Interviewer: What is the target?

Designer: An Lrp/AsnC ligand binding domain-containing protein from Dactylosporangium darangshiense, possibly just one domain of it. The site spans helices, a strand and loops, mixing charged and nonpolar side chains.

Interviewer: The target sequence is: MTSSPATWAGDVQAVVLVRTVDPGAARLQRLLRRVPGVSAAWYLAGDADLLLLVSCQGLPELRRLITRLRIEGGATATTTHLVLRRLDAGADQAS

The starting antibody Fv, numbered sequentially along each chain, is: VH: EVQLVESGGGLVQPGGSLRLSCAASGFTFSSYHMTWVRQAPGKGLEWVSYISVSGNFIYYADSVKGRFTISRDNSKNTLYLQMNSLRAEDTAVYYCARVIVTDTTTYFDVWGQGTLVTVSS VL: DIQMTQSPSSLSASVGDRVTITCQASQDINTYLNWYQQKPGKAPKLLIYDASSLYTGVPSRFSGSGSGTDFTFTISSLQPEDIATYYCQQIDFYVYTFGQGTKVEIK

The predicted pose of the binder on its target:
Amino acid sequence: MTSSPATWAGDVQAVVLVRTVDPGAARLQRLLRRVPGVSAAWYLAGDADLLLLVSCQGLPELRRLITRLRIEGGATATTTHLVLRRLDAGADQAS
Amino acid sequence: EVQLVESGGGLVQPGGSLRLSCAASGFTFSSYHMTWVRQAPGKGLEWVSYISVSGNFIYYADSVKGRFTISRDNSKNTLYLQMNSLRAEDTAVYYCARVIVTDTTTYFDVWGQGTLVTVSS
Amino acid sequence: DIQMTQSPSSLSASVGDRVTITCQASQDINTYLNWYQQKPGKAPKLLIYDASSLYTGVPSRFSGSGSGTDFTFTISSLQPEDIATYYCQQIDFYVYTFGQGTKVEIK
């Protein structure tokens, strides 16, 4: 059992790419309704089936969500990218 | 040694307010989520509130939602519970506790000694 | 919030007896359930996590089982030092609800 003094200092945001054989991602949707922190989920065309935007209280909570996606949610593969910072695309800048 | 010490309990009239403090020592407070749990005299444990290390994830039991506010000051190693609109059913010993998270579970490993809050006329 | 209902509220048993406590969740919580022991005047201690996993240093006479909504905690051979109140706690949601407790006494 791993204790949780976080070396990552606080909140974690991630992009999680998911592959599933589950039709319509039904198990994944049921899981996500039980666990807060997923702010968006999209179906994708291409190598991954879904993209999730995730905010968690720390790395242990993110690891737990990833494990649950695989064991409970029907994910056959996951790829997790931690968000370092959000880029401003410049849309609200006046030139 | 890891310690949590609650303070600020006392006698208060219904409708009144009270602020509890929980002073942490012996560990890196800013690295741990924290929680409040209460226990009415002769009754069982009731979870009250939770706050993440950053303070950005906060959850309350339905029984206190809208009346209690949890907060933390990581620079002072202190957890707080602001209790407003107090009712007789809020009478309890209030414990703070340190939250441990693993891949499979969340539990409370270190508890304070508690501070008594009595709400009566 | 999820409600956790324990049965019985109290029990008396003799040293060596098998003791069984049940806990029922108002919703499916998978195996995300802990069991705590609270001795009089002391803070609670974790005994069982993930419904059935024994916490480090906890005697093997303690065990847990169940999933979904129905959970069982067992002391296989009650010892005098097991006088305490026992609580289940759900941790599936970020609202960490305790059961109301079961007080265990020696006859």
């Amino acid at each position: 059992m791993t204790s949780s003094p976080a070396t990552w200092a606080g909140d974690v945001q991630a992009v999680v790419l998911v592959r599933t054989v589950d039709p319509g991602a039904a198990r994944l949707q049921r899981l996500l309704r039980r666990v807060p922190g997923v702010s968006a989920a999209w179906y994708l065309a291409g190598d991954a089936d879904l993209l999730l935007l995730v905010s968690c209280q720390g790395l242990p909570e993110l690891r737990r969500l990833i494990t649950r996606l695989r064991i409970e949610g029907g994910a056959t593969a996951t790829t997790t990218h931690l968000v370092l910072r959000r880029l401003d695309a410049g849309a609200d800048q006046a030139s | 040694e890891v310690q949590l010490v609650e303070s600020g309990g006392g006698l208060v009239q219904p409708g009144g307010s009270l602020r509890l403090s929980c002073a942490a020592s012996g560990f890196t407070f800013s690295s741990y989520h924290m929680t409040w749990v209460r226990q009415a005299p002769g009754k069982g444990l009731e979870w009250v509130s939770y706050i993440s290390v950053s303070g950005n994830f906060i959850y309350y039991a339905d029984s206190v939602k809208g009346r209690f506010t949890i907060s933390r000051d990581n620079s002072k190693n202190t957890l707080y519970l602001q209790m407003n609109s107090l009712r007789a059913e809020d009478t309890a010993v209030y414990y703070c506790a340190r939250v441990i998270v693993t891949d499979t579970t969340t539990y409370f490993d270190v508890w304070g000694q508690g501070t008594l809050v009595t709400v009566s006329s | 919030d999820i409600q956790m209902t324990q049965s019985p509220s109290s029990l008396s048993a003799s040293v060596g007896d098998r003791v069984t406590i049940t806990c029922q969740a108002s919703q499916d919580i998978n195996t995300y359930l802990n069991w705590y022991q609270q001795k009089p005047g002391k803070a609670p201690k974790l005994l069982i996590y993930d419904a059935s996993s024994l916490y480090t240093g906890v005697p093997s006479r303690f065990s847990g089982s169940g999933s979904g909504t129905d959970f069982t905690f067992t002391i296989s051979s009650l010892q005098p030092e097991d006088i305490a109140t026992y609580y289940c706690q759900q941790i599936d949601f970020y609202v960490y609800t305790f059961g109301q407790g079961t007080k265990v006494e020696i006859k």

What kind of evidence do we have?

Designer: Every structure and binding effect here is computed, not measured.

Interviewer: What does light D92W do in CDR-L3?

Designer: It ranks worse than the start. Light Asp92 forms salt bridges with target Arg34 and Arg68, which tryptophan cannot do. This candidate has no reliable pose, but the lost charge is a plausible cause.

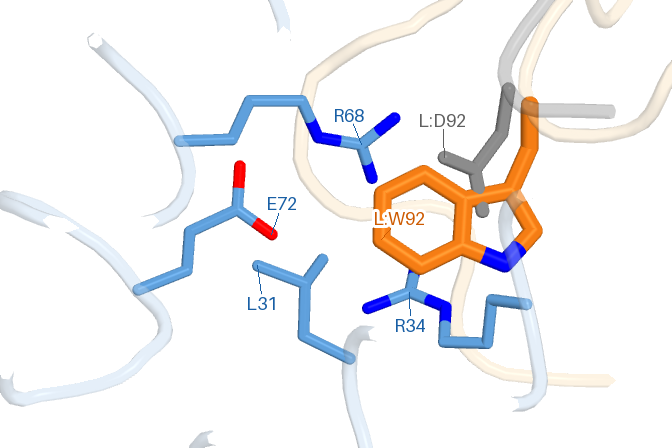
Light D92W overlaid on the earlier pose near target Arg34 and Arg68, with the old side chain gray, the new orange and target residues blue. Throughout, dashed lines are the polar contacts of just the one model drawn; the discussion ignores those that don't recur across predictions.

Interviewer: And heavy D103Q, in CDR-H3?

Designer: The predicted effect is neutral, so aspartate stays. A salt bridge with target Arg63 becomes simple packing, suggesting that this charge pair adds little.

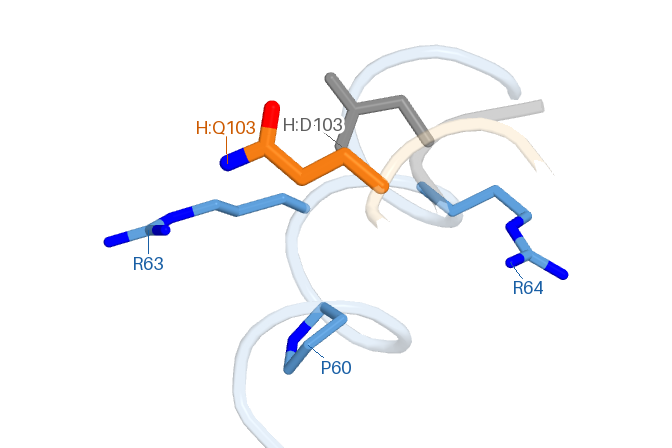
Heavy D103Q with target Pro60, Arg63 and Arg64.

Interviewer: What about heavy T106D in the same loop?

Designer: It ranks better and becomes the best design so far. A hydrogen bond to target Arg64 becomes a salt bridge, a natural fit for arginine. The pose also shifts, which may contribute: heavy Tyr50 gains a hydrogen bond to target Gln57, light Phe93 reaches target Leu31 and Val35, and light Asp28 loses its backbone hydrogen bond to target Arg34.

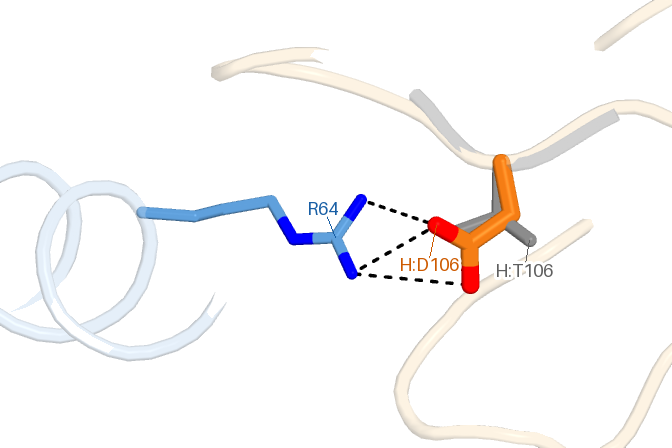
Heavy T106D with target Arg64.

Interviewer: How does heavy F57S fare in CDR-H2?

Designer: It comes out far behind in the prediction. Heavy Phe57 lies against target Asp11, Ser55, Cys56 and Gln57. Serine is probably too small to cover that surface, and no dependable pose emerges.

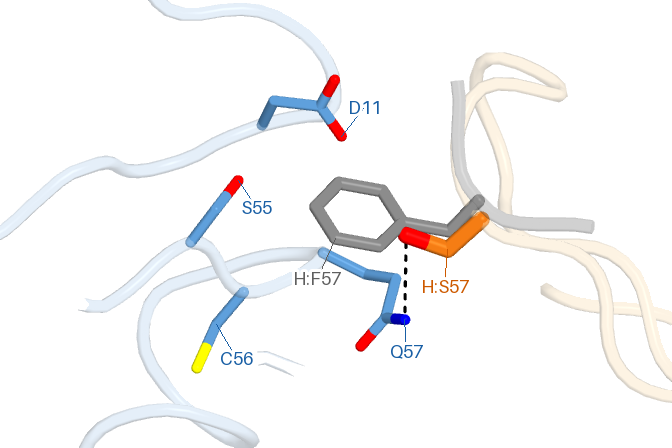
Heavy F57S with target Asp11, Ser55, Cys56 and Gln57.

Interviewer: And nearby, heavy Y59W?

Designer: That swap is computed to be unfavorable. Tryptophan keeps tyrosine's packing on target Pro36 and adds target Gln57, so the contacts don't explain the loss.

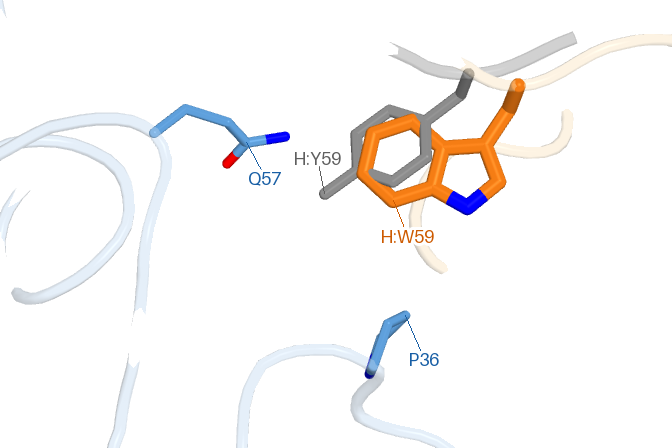
Heavy Y59W with target Pro36 and Gln57.

Interviewer: What happens with heavy F57Y?

Designer: It ranks worse. The ring keeps its partners and adds a hydrogen bond to the backbone of target Cys56, while light Tyr32 gains packing on target Glu72. Perhaps partly burying the hydroxyl costs more than its bond returns.

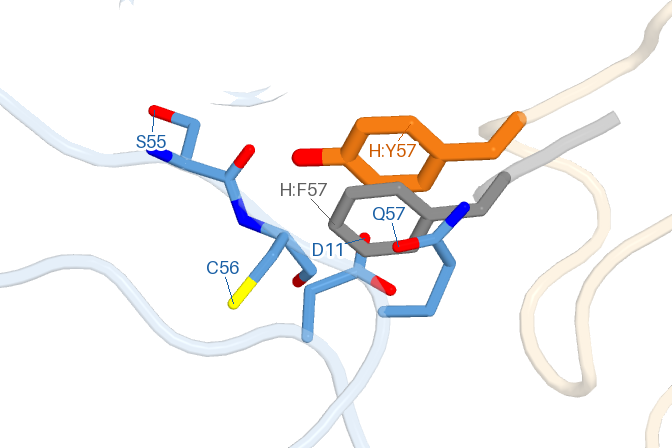
Heavy F57Y with target Asp11, Ser55, Cys56 and Gln57.

Interviewer: Suppose heavy H33R, in CDR-H1, joins heavy D103Q?

Designer: The predicted effect is negative. Heavy His33 packs against target Gln57 and hydrogen-bonds to target Glu61, whereas arginine makes a hydrogen bond and a salt bridge, respectively. Heavy Gln103 again gives up the salt bridge to target Arg63, adding a backbone bond to target Arg64. Since D103Q alone is neutral on the starting design, the long arginine is the likelier cause.

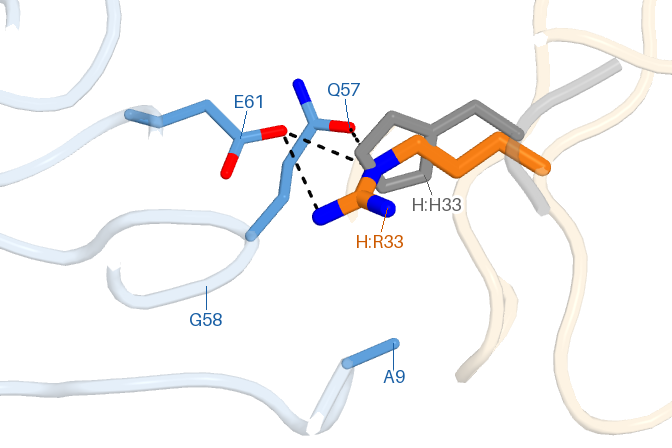
Heavy H33R with target Gln57 and Glu61.

Interviewer: What about heavy T105P, in CDR-H3?

Designer: It ranks about level and isn't kept. Proline loses threonine's backbone hydrogen bond to target Arg64, but heavy Thr104 picks one up, possibly compensating.

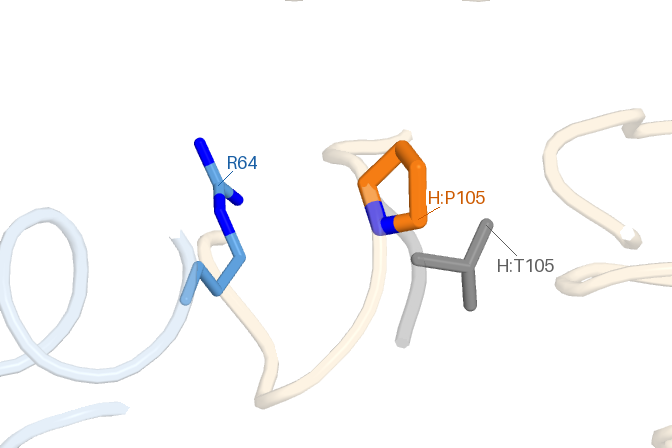
Heavy T105P with target Arg64.

Interviewer: And light Y94F, in CDR-L3?

Designer: This candidate comes out behind in the prediction. The ring still rests on target Pro36 and Gln57 and now reaches Glu61, but its hydrogen bond to Gln57 is gone. The hydroxyl seems useful here.

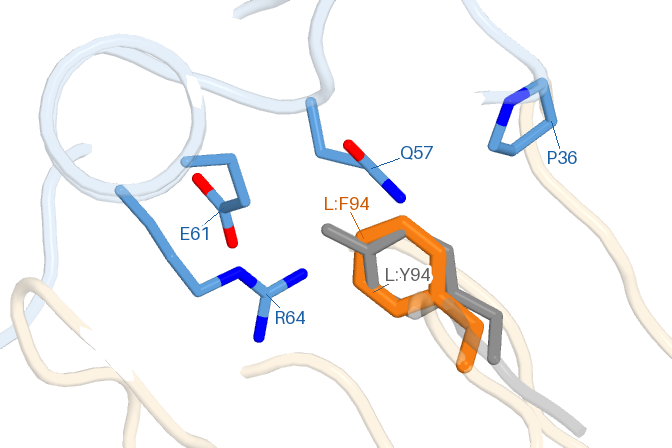
Light Y94F with target Pro36, Gln57 and Glu61.

Interviewer: How about heavy S52L in CDR-H2 with light Y32L in CDR-L1?

Designer: The pair ranks far worse, and its pose is uncertain. Heavy Ser52 sits against target Gln57, where leucine may crowd. Light Tyr32 hydrogen-bonds to target Arg68 and Glu72, which leucine's side chain cannot do. Either swap could be responsible.

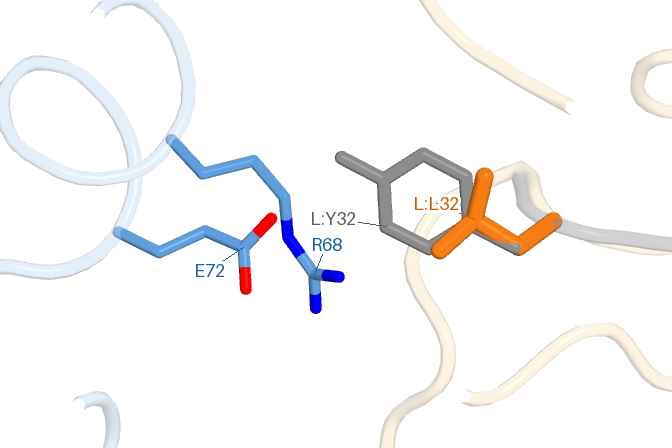
Light Y32L overlaid on the earlier pose near target Arg68 and Glu72.

Interviewer: What does heavy N56H do in CDR-H2?

Designer: It is computed to be unfavorable. Asparagine and histidine both hydrogen-bond to target Asp11, so the contacts offer no clear reason.

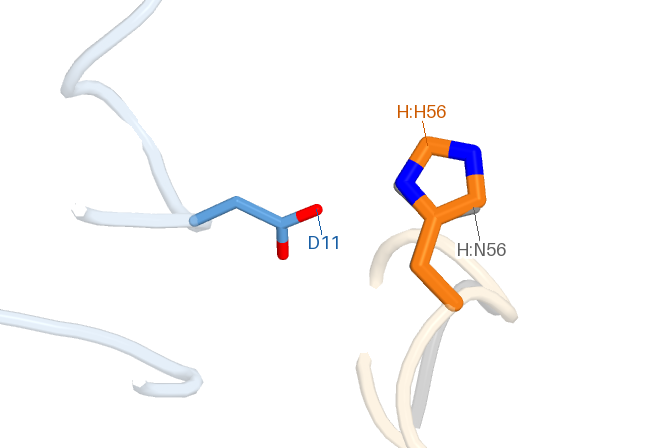
Heavy N56H with target Asp11.

Interviewer: And heavy T105I with light Y32R?

Designer: They come out ahead in the prediction, and both carry forward. Heavy Ile105 keeps the backbone bond to target Arg64. Light Arg32 replaces tyrosine's hydrogen bonds with a salt bridge to target Glu72, despite lying near the positive target Arg68. Light Tyr94 also gains packing on target Glu61. The new charge pair may explain the gain, but neither swap is tested alone.

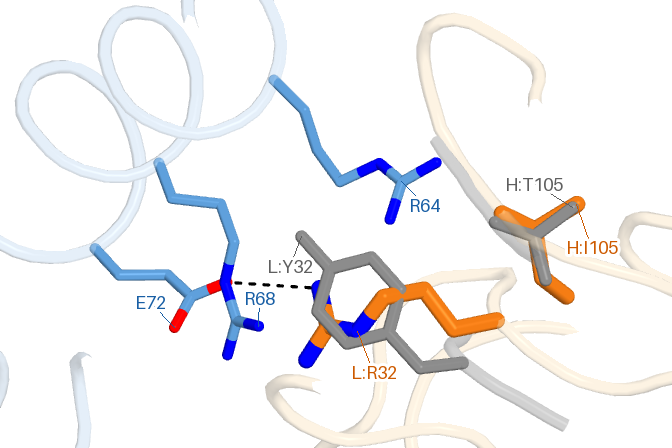
Light Y32R and heavy T105I with target Arg64, Arg68 and Glu72.

Interviewer: What comes of light I91D, in CDR-L3?

Designer: The predicted effect is positive, making this the best design so far. Isoleucine has no stable target contact, while aspartate gives target Arg64 another acidic partner. That apparently outweighs losing heavy Asp103's salt bridge to target Arg63 and heavy Ile105's backbone bond to target Arg64.

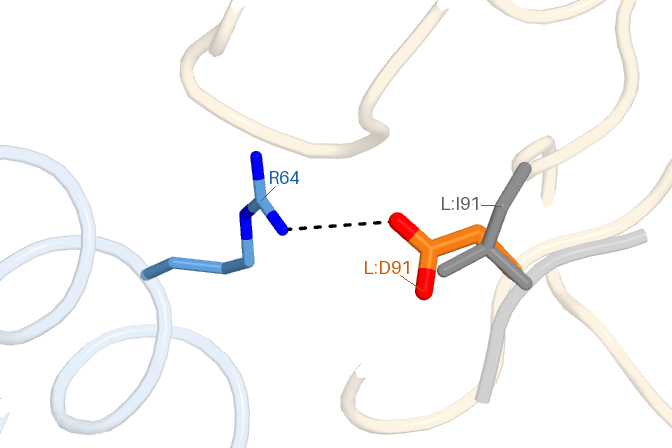
Light I91D with target Arg64.

Interviewer: And heavy F57D together with light Y94W?

Designer: That is computed to be strongly unfavorable, with no trustworthy pose. Aspartate removes a packing ring and puts negative charge near target Asp11. Tryptophan may fit poorly where light Tyr94 meets target Pro36, Gln57 and Glu61. The first swap echoes F57S, but their effects can't be separated.

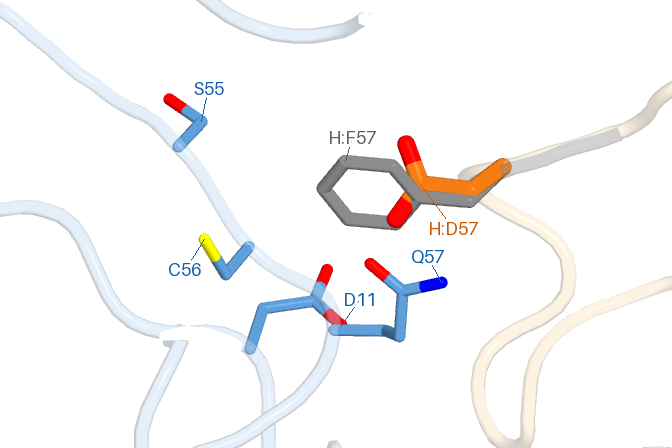
Heavy F57D overlaid on the earlier pose near target Asp11, Ser55, Cys56 and Gln57.

Interviewer: How does heavy I105V compare?

Designer: It ranks about the same, so isoleucine stays. Isoleucine now only grazes target Arg64, and valine restores the backbone bond. This position seems tolerant.

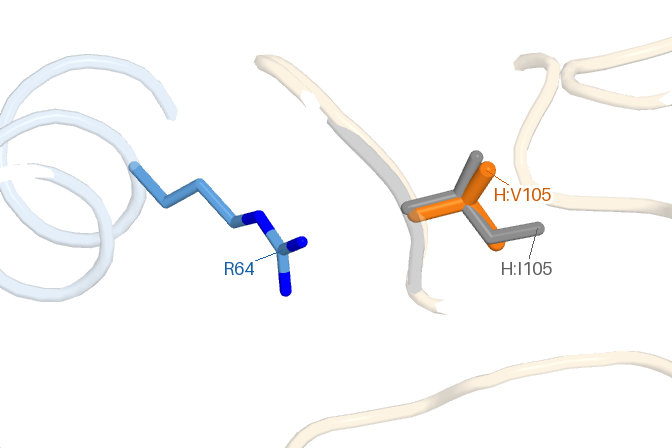
Heavy I105V with target Arg64.

Interviewer: And light D91E?

Designer: It comes out even in the prediction, and aspartate remains. Both acids form a salt bridge with target Arg64, suggesting that charge matters more than length.

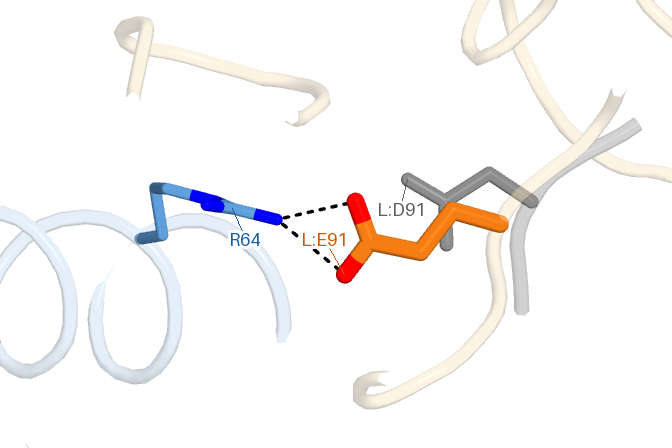
Light D91E with target Arg64.

Interviewer: What about heavy F57Y on this background?

Designer: It again ranks worse. Tyrosine keeps the packing and bonds to target Cys56's backbone as before, while heavy Val101 loses contact with target Glu61. The hydroxyl still seems a poor trade.

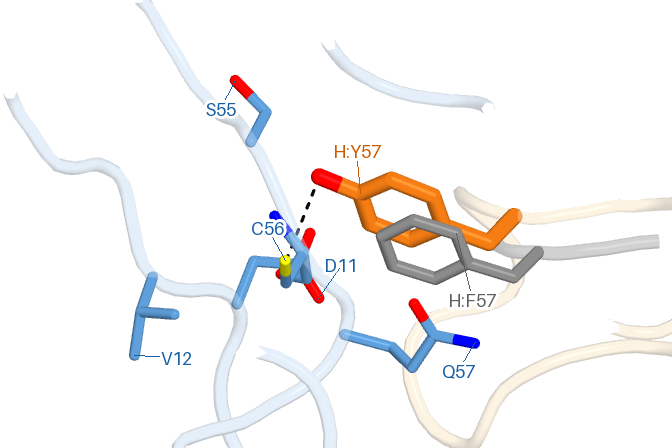
Heavy F57Y with target Asp11, Ser55, Cys56 and Gln57.

Interviewer: And heavy T104I, in CDR-H3?

Designer: The predicted effect is neutral, so it isn't adopted. Either residue merely brushes target Arg64. Heavy Asp103 regains its salt bridge to target Arg63 without evident benefit.

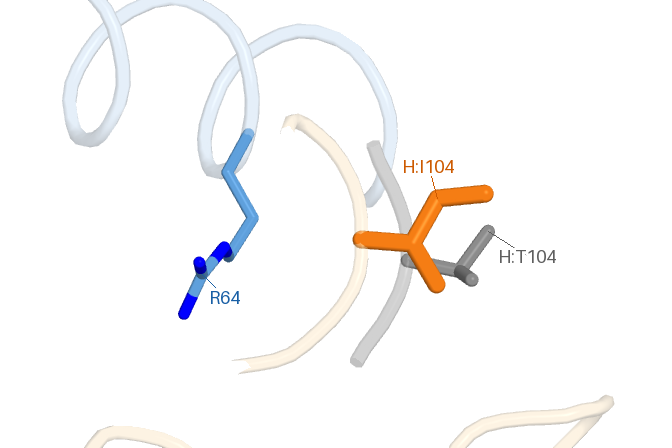
Heavy T104I with target Arg64.

Interviewer: Which design is best overall?

Designer: The one carrying heavy T105I and T106D with light Y32R and I91D. It ranks far better than the start, with a confidently predicted interface.

Its sequence is: VH: EVQLVESGGGLVQPGGSLRLSCAASGFTFSSYHMTWVRQAPGKGLEWVSYISVSGNFIYYADSVKGRFTISRDNSKNTLYLQMNSLRAEDTAVYYCARVIVTDTIDYFDVWGQGTLVTVSS VL: DIQMTQSPSSLSASVGDRVTITCQASQDINTRLNWYQQKPGKAPKLLIYDASSLYTGVPSRFSGSGSGTDFTFTISSLQPEDIATYYCQQDDFYVYTFGQGTKVEIK

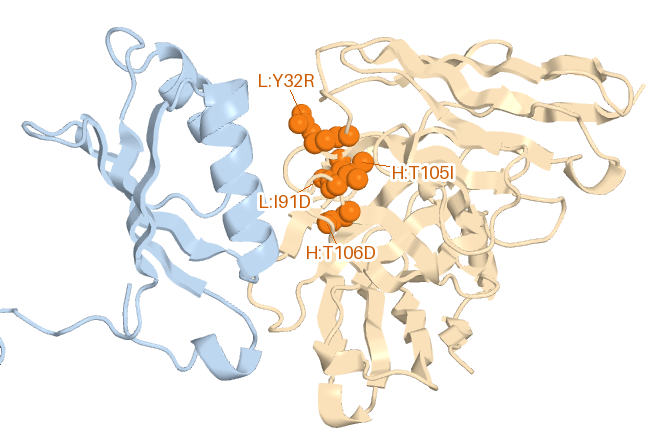
The final complex, with the target pale blue, the binder pale orange and side chains that differ from the start as orange spheres.

Interviewer: So what does this target want from a binder?

Designer: The predictions favor acids facing its arginines: heavy Asp106 and either acid at light 91 for target Arg64, and light Asp92 for target Arg34 and Arg68. Light Arg32 appears to suit target Glu72, though its evidence is shared with another swap.

They also favor keeping the aromatic contacts: heavy Phe57 over target Ser55 to Gln57, and heavy Tyr59 and light Tyr94 at target Pro36. Light Phe93 covers a patch including target Leu31, Val35 and Leu65, but is never varied. Heavy Asn56 suits target Asp11, and heavy His33 probably suits target Glu61. Heavy 103 to 105 look permissive.

They disfavor shrinking heavy Phe57 or adding a hydroxyl to it, removing light Tyr94's hydroxyl, and putting tryptophan at light 92 or heavy 59. Against this target, an extra contact alone is no assurance of better predicted binding.